Engineer: The target is 2-C-methyl-D-erythritol 2,4-cyclodiphosphate synthase from Sodalis glossinidius, and the binder is a 120-residue nanobody.

Target sequence: MRIGHGFDVHKFGGEGPLIIGGVRIPYPQGLLAHSDGDVALHTATDALLGAAALGDIGKLFPDTDSAFKGADSRALLREAWRRIAAKGYRLGNLDITLIAQVPKMALHIPQMRVNIAEDLGCHMDDVNVKATTTEQLGFTGRGEGIACEAVALLVRTS

Starting nanobody: QVQLQESGGGLVQPGGSLRLSCAASGFTIGDNQMSWVRQAPGEGREWVSSIASYRGFTYYADSVKGRFTIARDNVKNTLYLLMDSLKSDDTAVYYCARYDYKSVGGYGSWGQGTQVTVSS

Predicted structure:
């Protein structure tokens, strides 16, 4: 078994949309990023790549590589997973923690889990998403951005 | 233009079964993630079940797992929800919806809904 961890932070900015876990969430701003700003999918991708010792999302999908220009974060997740599965791994489980004071995300979590399970070709019970605040402390508590952590477990396919 | 039309709702006794249908036009169901979402009186919307686009994986909320089955017929371009072992808590308006990440809440197209009432 192999574990990986991902951690990512994005600052609020621009007019949006705010997309988290493949779901557009009502909010006046989006997250500043080169892609669609989906901090949950980026963090999950990093955790999965880390478990496979394939580096991180920036190494596999550099901003300068035209083959991935304009790809949404779900497409990057699917491509990362294709490469991980090709190395003889299957998903054990994936656990994602969204850290944000705003907006409230609970109503959208089931759809995020469906999107990620679809992209990984796994059972929904292998993917968890949860959200928490920082009790109004720090940059997340001030509503300046969203942090995300993820842990992934990979198992060899025999 | 995209249209979704639910049907097959009705009044049923606890333990009974219903089959909901959602006829789609203007897009191909098999190319899209499709979902059933329900809304009980005075409640918010609750995700019930989804079916993946081209792989056909199915996903269920814990409250319906083992009792409900989502399916599609790509020839008829129709989504189904087979509901078995119905309980009073299943009473709601049931909507089918198409996933769209650009739409607020994740669904860009909705049907009109079909009422399911489970008398207790």

What does the site look like?

Analyst: It has a helical face carrying Q111, V114, N115 and E118, an adjoining stretch from G121 to D125, and a loop from I19 to P26. The nanobody's CDR1, CDR2 and framework cover the first two, while CDR3 runs along the loop. Numbering is sequential along each chain, with no antibody scheme. All structures and binding outcomes here are computed predictions, not measurements.

Engineer: If the Y59I+V104W variant were built, would it beat the starting design at binding the target?

Analyst: Probably not; it is predicted to fall far short. Binder Y59 lies against target V114, A117 and M124 and hydrogen bonds to the E118 backbone, while binder V104 rests on target R24 and P26. The variant has no reliable pose. Isoleucine lacks the ring and hydroxyl, and tryptophan may be too bulky, so either could be responsible.

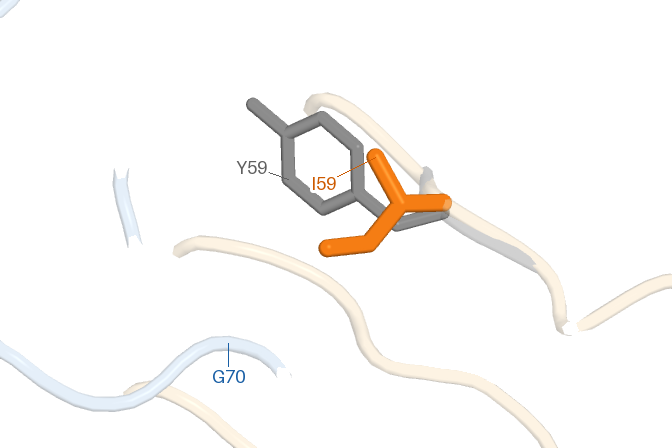
Y59I near target G70, with the old binder laid onto the new pose, the old side chain gray, the new one orange and the target blue. In every panel, a dashed line is a polar contact in that particular model; a bond that most other predictions lack is treated as absent in the text.

Engineer: How does predicted affinity change with V104T?

Analyst: It falls. Valine's contacts with target R24 and P26 give way to an uncertain placement of the binder. Threonine has nearly the same shape but swaps a methyl for a hydroxyl, which suggests that this spot prefers a nonpolar surface.

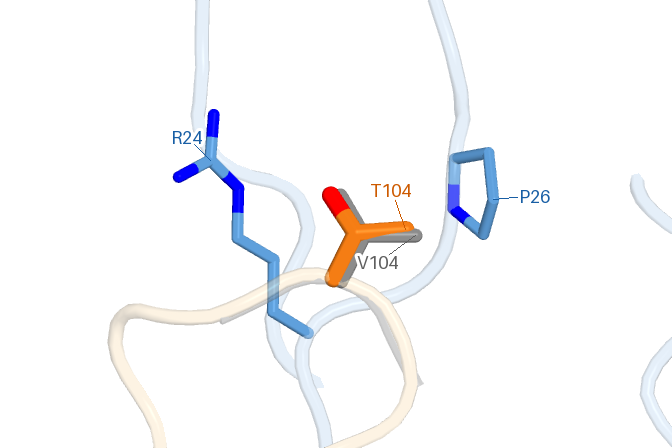
V104T beside target R24 and P26.

Engineer: Should A52S+V104T be considered a gain-of-binding variant?

Analyst: No, it is predicted to lose a great deal of binding. Binder A52 sits against target E118, and serine adds a hydroxyl where there may be little room. The loss exceeds that of V104T alone, so A52S probably adds harm, though there is no trustworthy pose to show how.

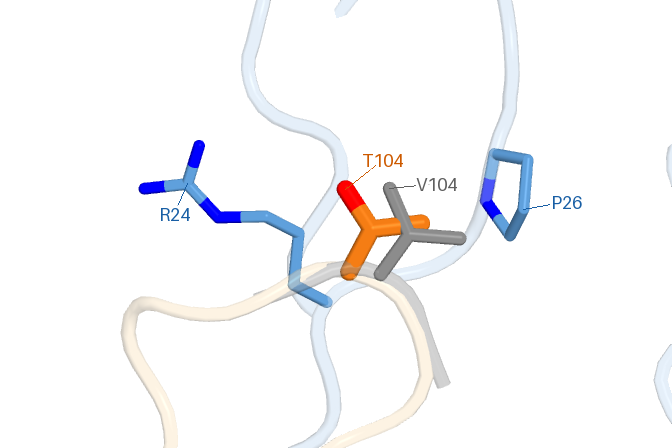
V104T in the A52S+V104T design, with target R24 and P26.

Engineer: Is binding impaired by G105N+Y107S?

Analyst: Yes, severely, in the prediction. Binder G105 makes a backbone-to-backbone hydrogen bond with target R24, and binder Y107 both leans on and hydrogen bonds to target Q111. The new contacts cannot be read with confidence. Asparagine may disfavor the glycine's backbone shape, and serine is probably too short to replace the ring.

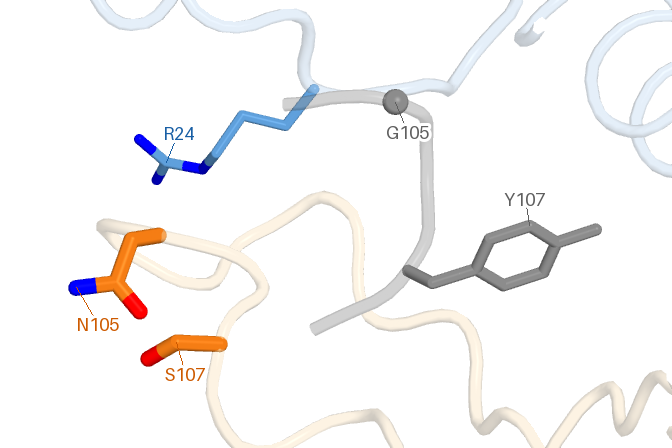
G105N+Y107S near target R24, with the old binder laid onto the new pose.

Engineer: Would a G105E+G106P design bind better than the running best?

Analyst: Probably not; it is expected to be far weaker. Binder G105 holds the backbone of target R24, and its neighbor G106 grazes target V23 and R24. No convincing pose emerges once both change. Glycine permits backbone angles that other residues resist, proline especially, so CDR3 may no longer follow the target loop.

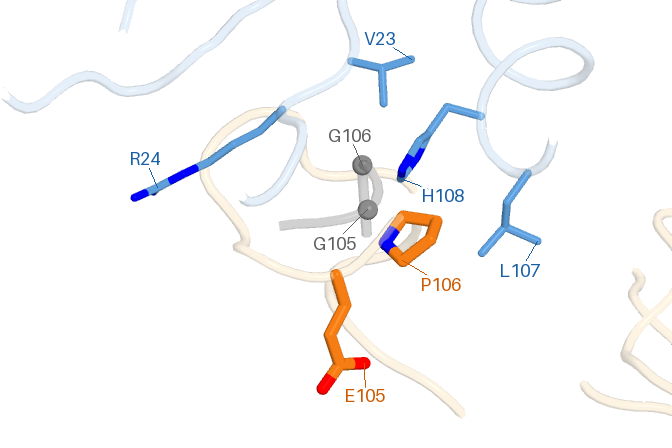
G105E+G106P with target V23, R24, L107 and H108.

Engineer: Describe the change in predicted affinity from S53R+S103A.

Analyst: It rises sharply, and this becomes the running best. Binder R53 keeps the backbone hydrogen bond to target E118, loses the serine's side-chain bond, and comes near the like charge of target R78. Binder A103 only brushes target R24, as the serine does, and binder Q33 gains packing against E118. These contacts do not readily explain so large a gain, or say which substitution supplies it.

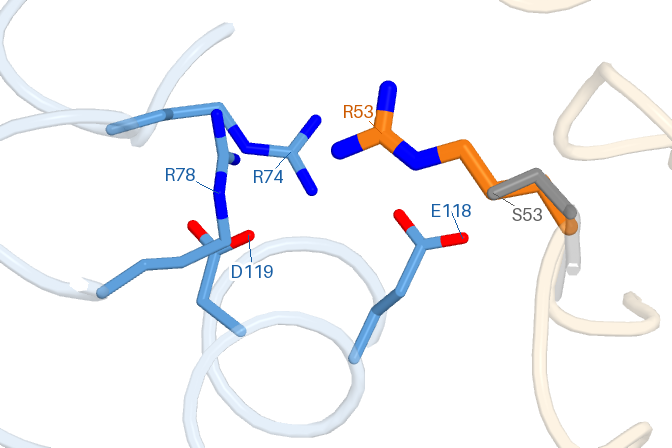
S53R among target R74, R78, E118 and D119.

Engineer: Does K102D count as a gain-of-binding variant?

Analyst: Yes, it gains slightly in predicted binding and is carried forward. Binder position 102 keeps its backbone hydrogen bond to target R24, and the aspartate adds a salt bridge to that arginine. Replacing a positive charge with a negative one beside R24 plausibly accounts for the gain.

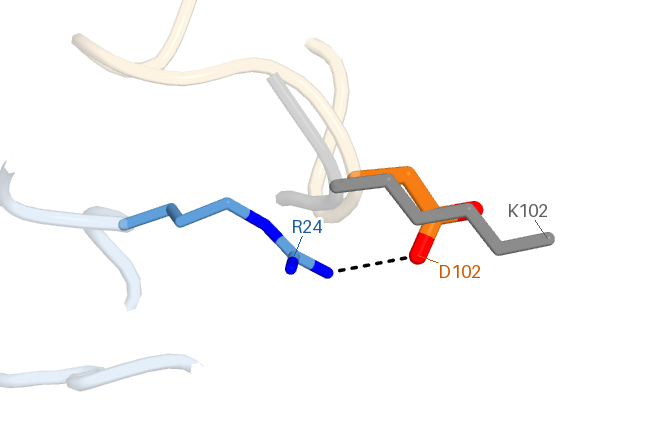
K102D beside target R24.

Engineer: Does G30R+Y54R impair binding?

Analyst: No, predicted binding is about the same, so the running best stays. Neither binder position has a lasting contact with the target before or after. Binder Y59 loses its hydrogen bond to the target E118 backbone, at no evident cost.

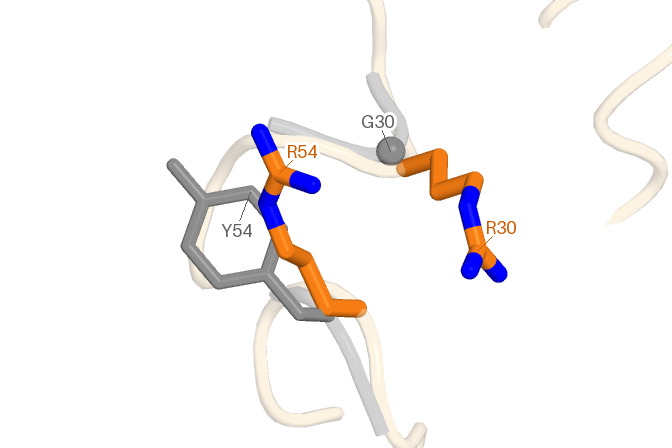
G30R+Y54R, with no target residue close enough to be drawn.

Engineer: Assuming R53S+D102K were built, would it beat the running best?

Analyst: Probably not; it is predicted to fall far short. Binder S53 regains its side-chain hydrogen bond to target E118, but the salt bridge to target R24 goes, as does the bond from binder Y101 to target D36. Only S103A now differs from the start. Since the effect at 102 is slight on its own, R53 probably matters considerably.

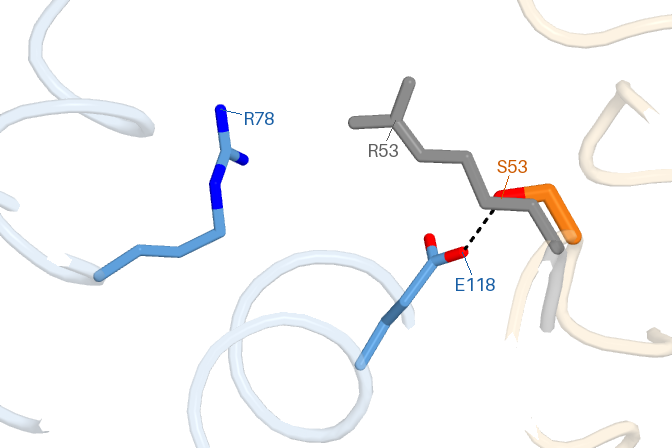
R53S with target R78 and E118.

Engineer: What happens to predicted affinity with Q33Y+V104Q?

Analyst: It falls steeply. Binder Q33 hydrogen bonds to target Q111, N115 and E118, a network that a bulky tyrosine is unlikely to reproduce. Glutamine at 104 puts a longer, polar side chain where valine meets target R24 and P26. The variant has no dependable pose, and the two effects cannot be separated.

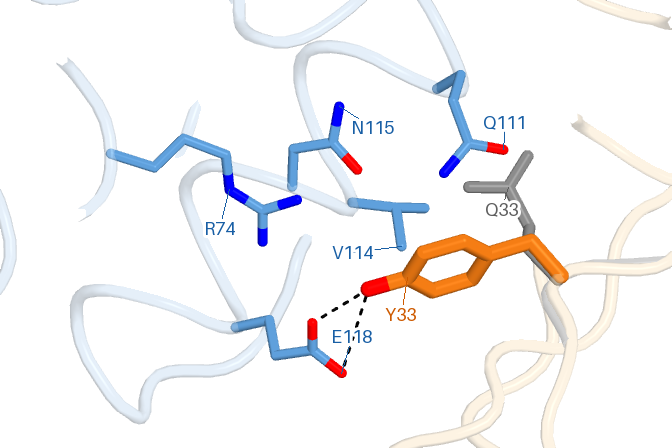
Q33Y with target R74, Q111, V114, N115 and E118, the old binder laid onto the new pose.

Engineer: Is Y101S+V104T a gain-of-binding variant?

Analyst: No, the modelled loss is large. Binder Y101 lies against target I19 and D72 and hydrogen bonds to D36, whereas serine merely skims R24. Binder T104 keeps contact with target P26 but gives up R24, and binder Q33 loses its bond to target N115. V104T is unfavorable alone, and removing the ring probably compounds that.

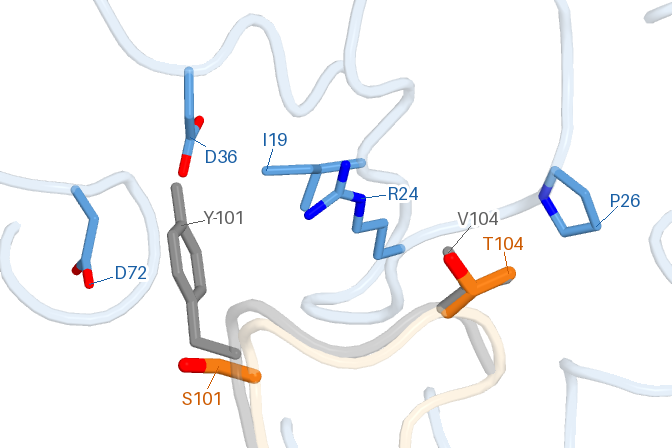
Y101S+V104T with target I19, R24, P26, D36 and D72.

Engineer: Is binding impaired by I29L+Y101L?

Analyst: No, it is predicted to be preserved, and the running best is unchanged. Binder position 29 has no steady hold on the target either way. Binder L101 gives up target D36 and D72 but stays against I19 and adds G22. Hydrophobic bulk therefore seems more useful here than the tyrosine's hydrogen bond.

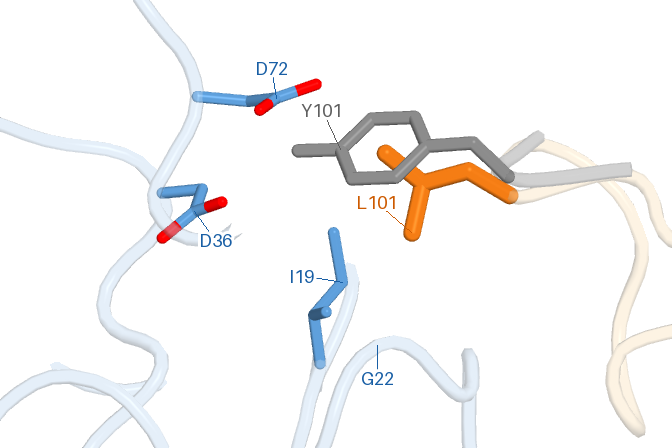
Y101L with target I19, G22, D36 and D72.

Engineer: Would A103Y+V104D outdo the running best at binding?

Analyst: Probably not; it is computed to be weaker. Binder Y103, like the alanine, hardly meets target R24. Binder D104 stays on target P26 and trades valine's packing on R24 for a salt bridge. Elsewhere, binder Y54 gains hydrogen bonds to the target backbone while Y59 loses its own. The added charge may not repay the lost nonpolar contact, though A103Y could share the blame.

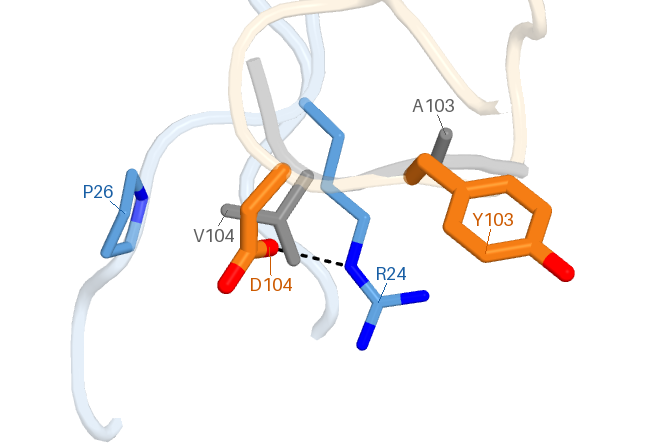
A103Y+V104D beside target R24 and P26.

Engineer: Describe the change in predicted affinity from Q33L+Y59W.

Analyst: It falls. Binder L33 still touches target V114 and E118 but cannot make glutamine's hydrogen bonds. Binder W59 keeps the tyrosine's packing and spreads onto target E118 and H123, while losing the bond to the E118 backbone. The missing polar network at 33 is a likely cause, although it is not isolated.

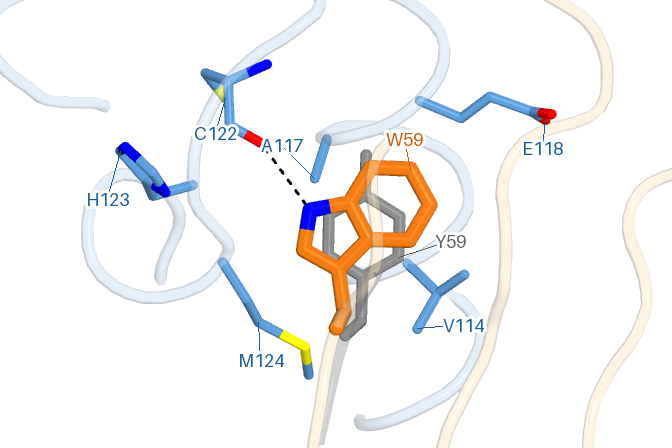
Y59W with target V114, A117, E118, C122, H123 and M124.

Engineer: Should F57E+Y101N be considered a gain-of-binding variant?

Analyst: No, it loses heavily in predicted binding. Binder F57 rests on target G121, which glutamate scarcely reaches. Binder N101 loses the tyrosine's hold on target I19, D36 and D72, leaving only glancing contacts. Both substitutions replace a ring with a polar group, so lost packing is a reasonable explanation.

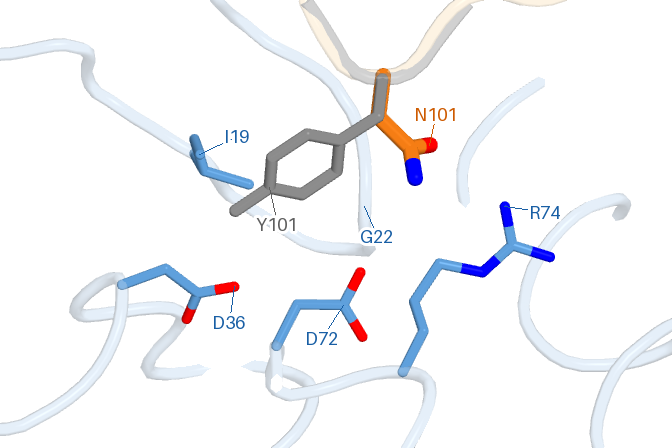
Y101N with target I19, G22, D36, D72 and R74.

Engineer: Does Y54R+R55G impair binding?

Analyst: Not at all; predicted binding is enhanced, and this becomes the running best. Neither binder position makes a steady target contact before or after. Binder F57 gains contact with target C122, while binder Y59 loses its bonds to the E118 and C122 backbones. Glycine might let CDR2 settle differently, but the contacts do not establish a cause.

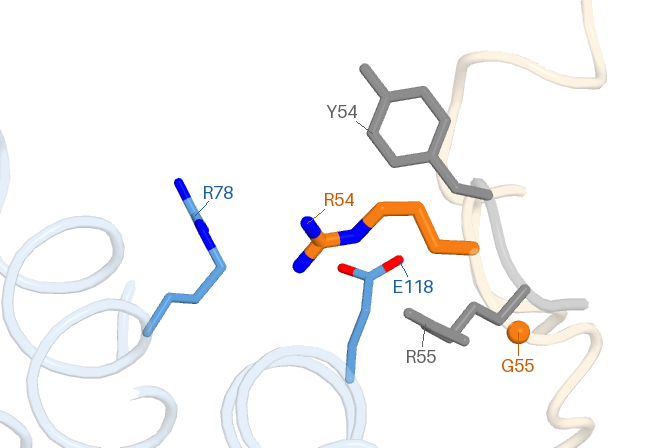
Y54R+R55G with target R78 and E118.

Engineer: If F57R+A103S were built, would it beat the running best?

Analyst: Probably not; it is predicted to fall far behind. Binder F57 covers target G121, C122 and H123, whereas arginine bonds to the G121 backbone and covers only the first two. Binder position 103 still just grazes target R24, and binder Y101 slips off target I19. The lost aromatic face is the likelier cause, though the substitutions come as a pair.

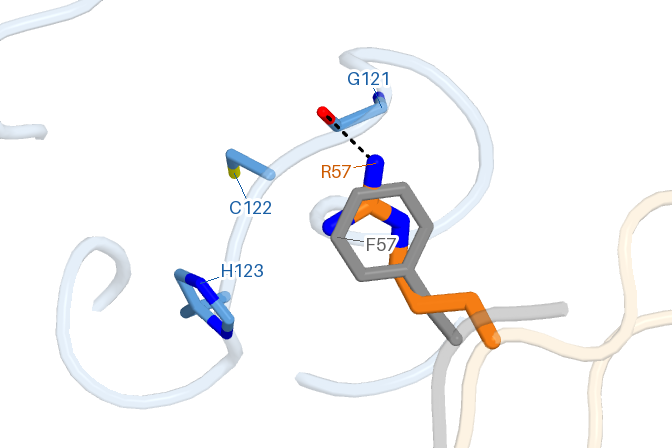
F57R against target G121, C122 and H123.

Engineer: How does predicted affinity respond to G105E+G106P on this running best?

Analyst: It drops sharply. Binder E105 loses the backbone bond to target R24, and binder P106 lies on target L107 and H108, away from the glycine's place by V23 and R24. The pose shifts, and binder Q33 loses its bonds to target N115 and E118. As before, CDR3 appears to need at least one of these glycines.

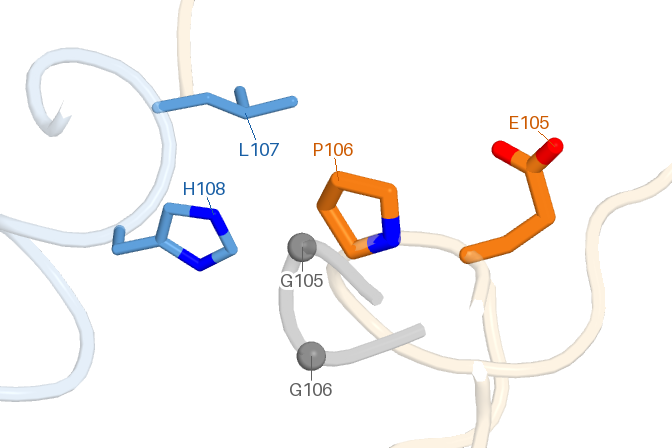
G105E+G106P with target L107 and H108, the old binder laid onto the new pose.

Engineer: Which design is best overall?

Analyst: The one carrying S53R+Y54R+R55G+K102D+S103A. It is predicted to bind far better than the start, with a confidently modelled interface.

Final sequence: QVQLQESGGGLVQPGGSLRLSCAASGFTIGDNQMSWVRQAPGEGREWVSSIARRGGFTYYADSVKGRFTIARDNVKNTLYLLMDSLKSDDTAVYYCARYDYDAVGGYGSWGQGTQVTVSS

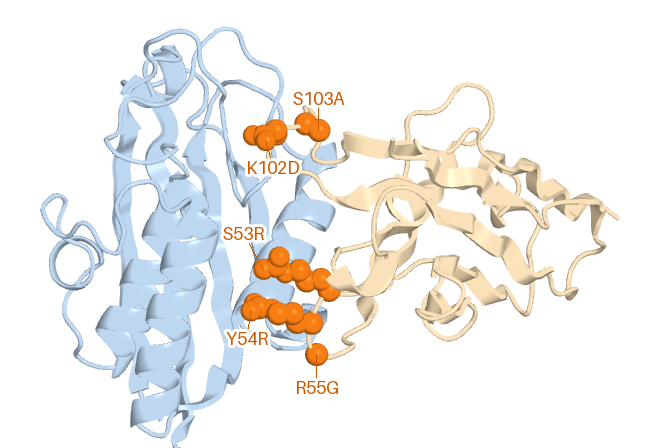
The whole final complex, with the target pale blue, the binder pale orange and side chains that differ from the start as orange spheres.

Engineer: What does this target want from a binder?

Analyst: On the helical face, the predictions favor binder Q33 hydrogen bonding to target Q111, N115 and E118, with a small A52 and an aromatic Y107 nearby. Binder W47 and Y59 cover target V114 and M124, binder F57 lays a ring over target G121 to H123, and binder K65 pairs with target D125. Arginine at 53 and the R54 and G55 pair also feature in favored designs, for reasons the contacts leave unclear.

Along the target loop, they favor a sizeable hydrophobic side chain at binder 101 against target I19, an aspartate at 102 for target R24, valine at 104, and glycines at 105 and 106. They disfavor polar replacements for V104, small polar residues at 101, charges at 57, losing the amide at 33, and stiffening the glycine pair. Most of those warnings rest on paired substitutions, with only V104T isolated as a loss.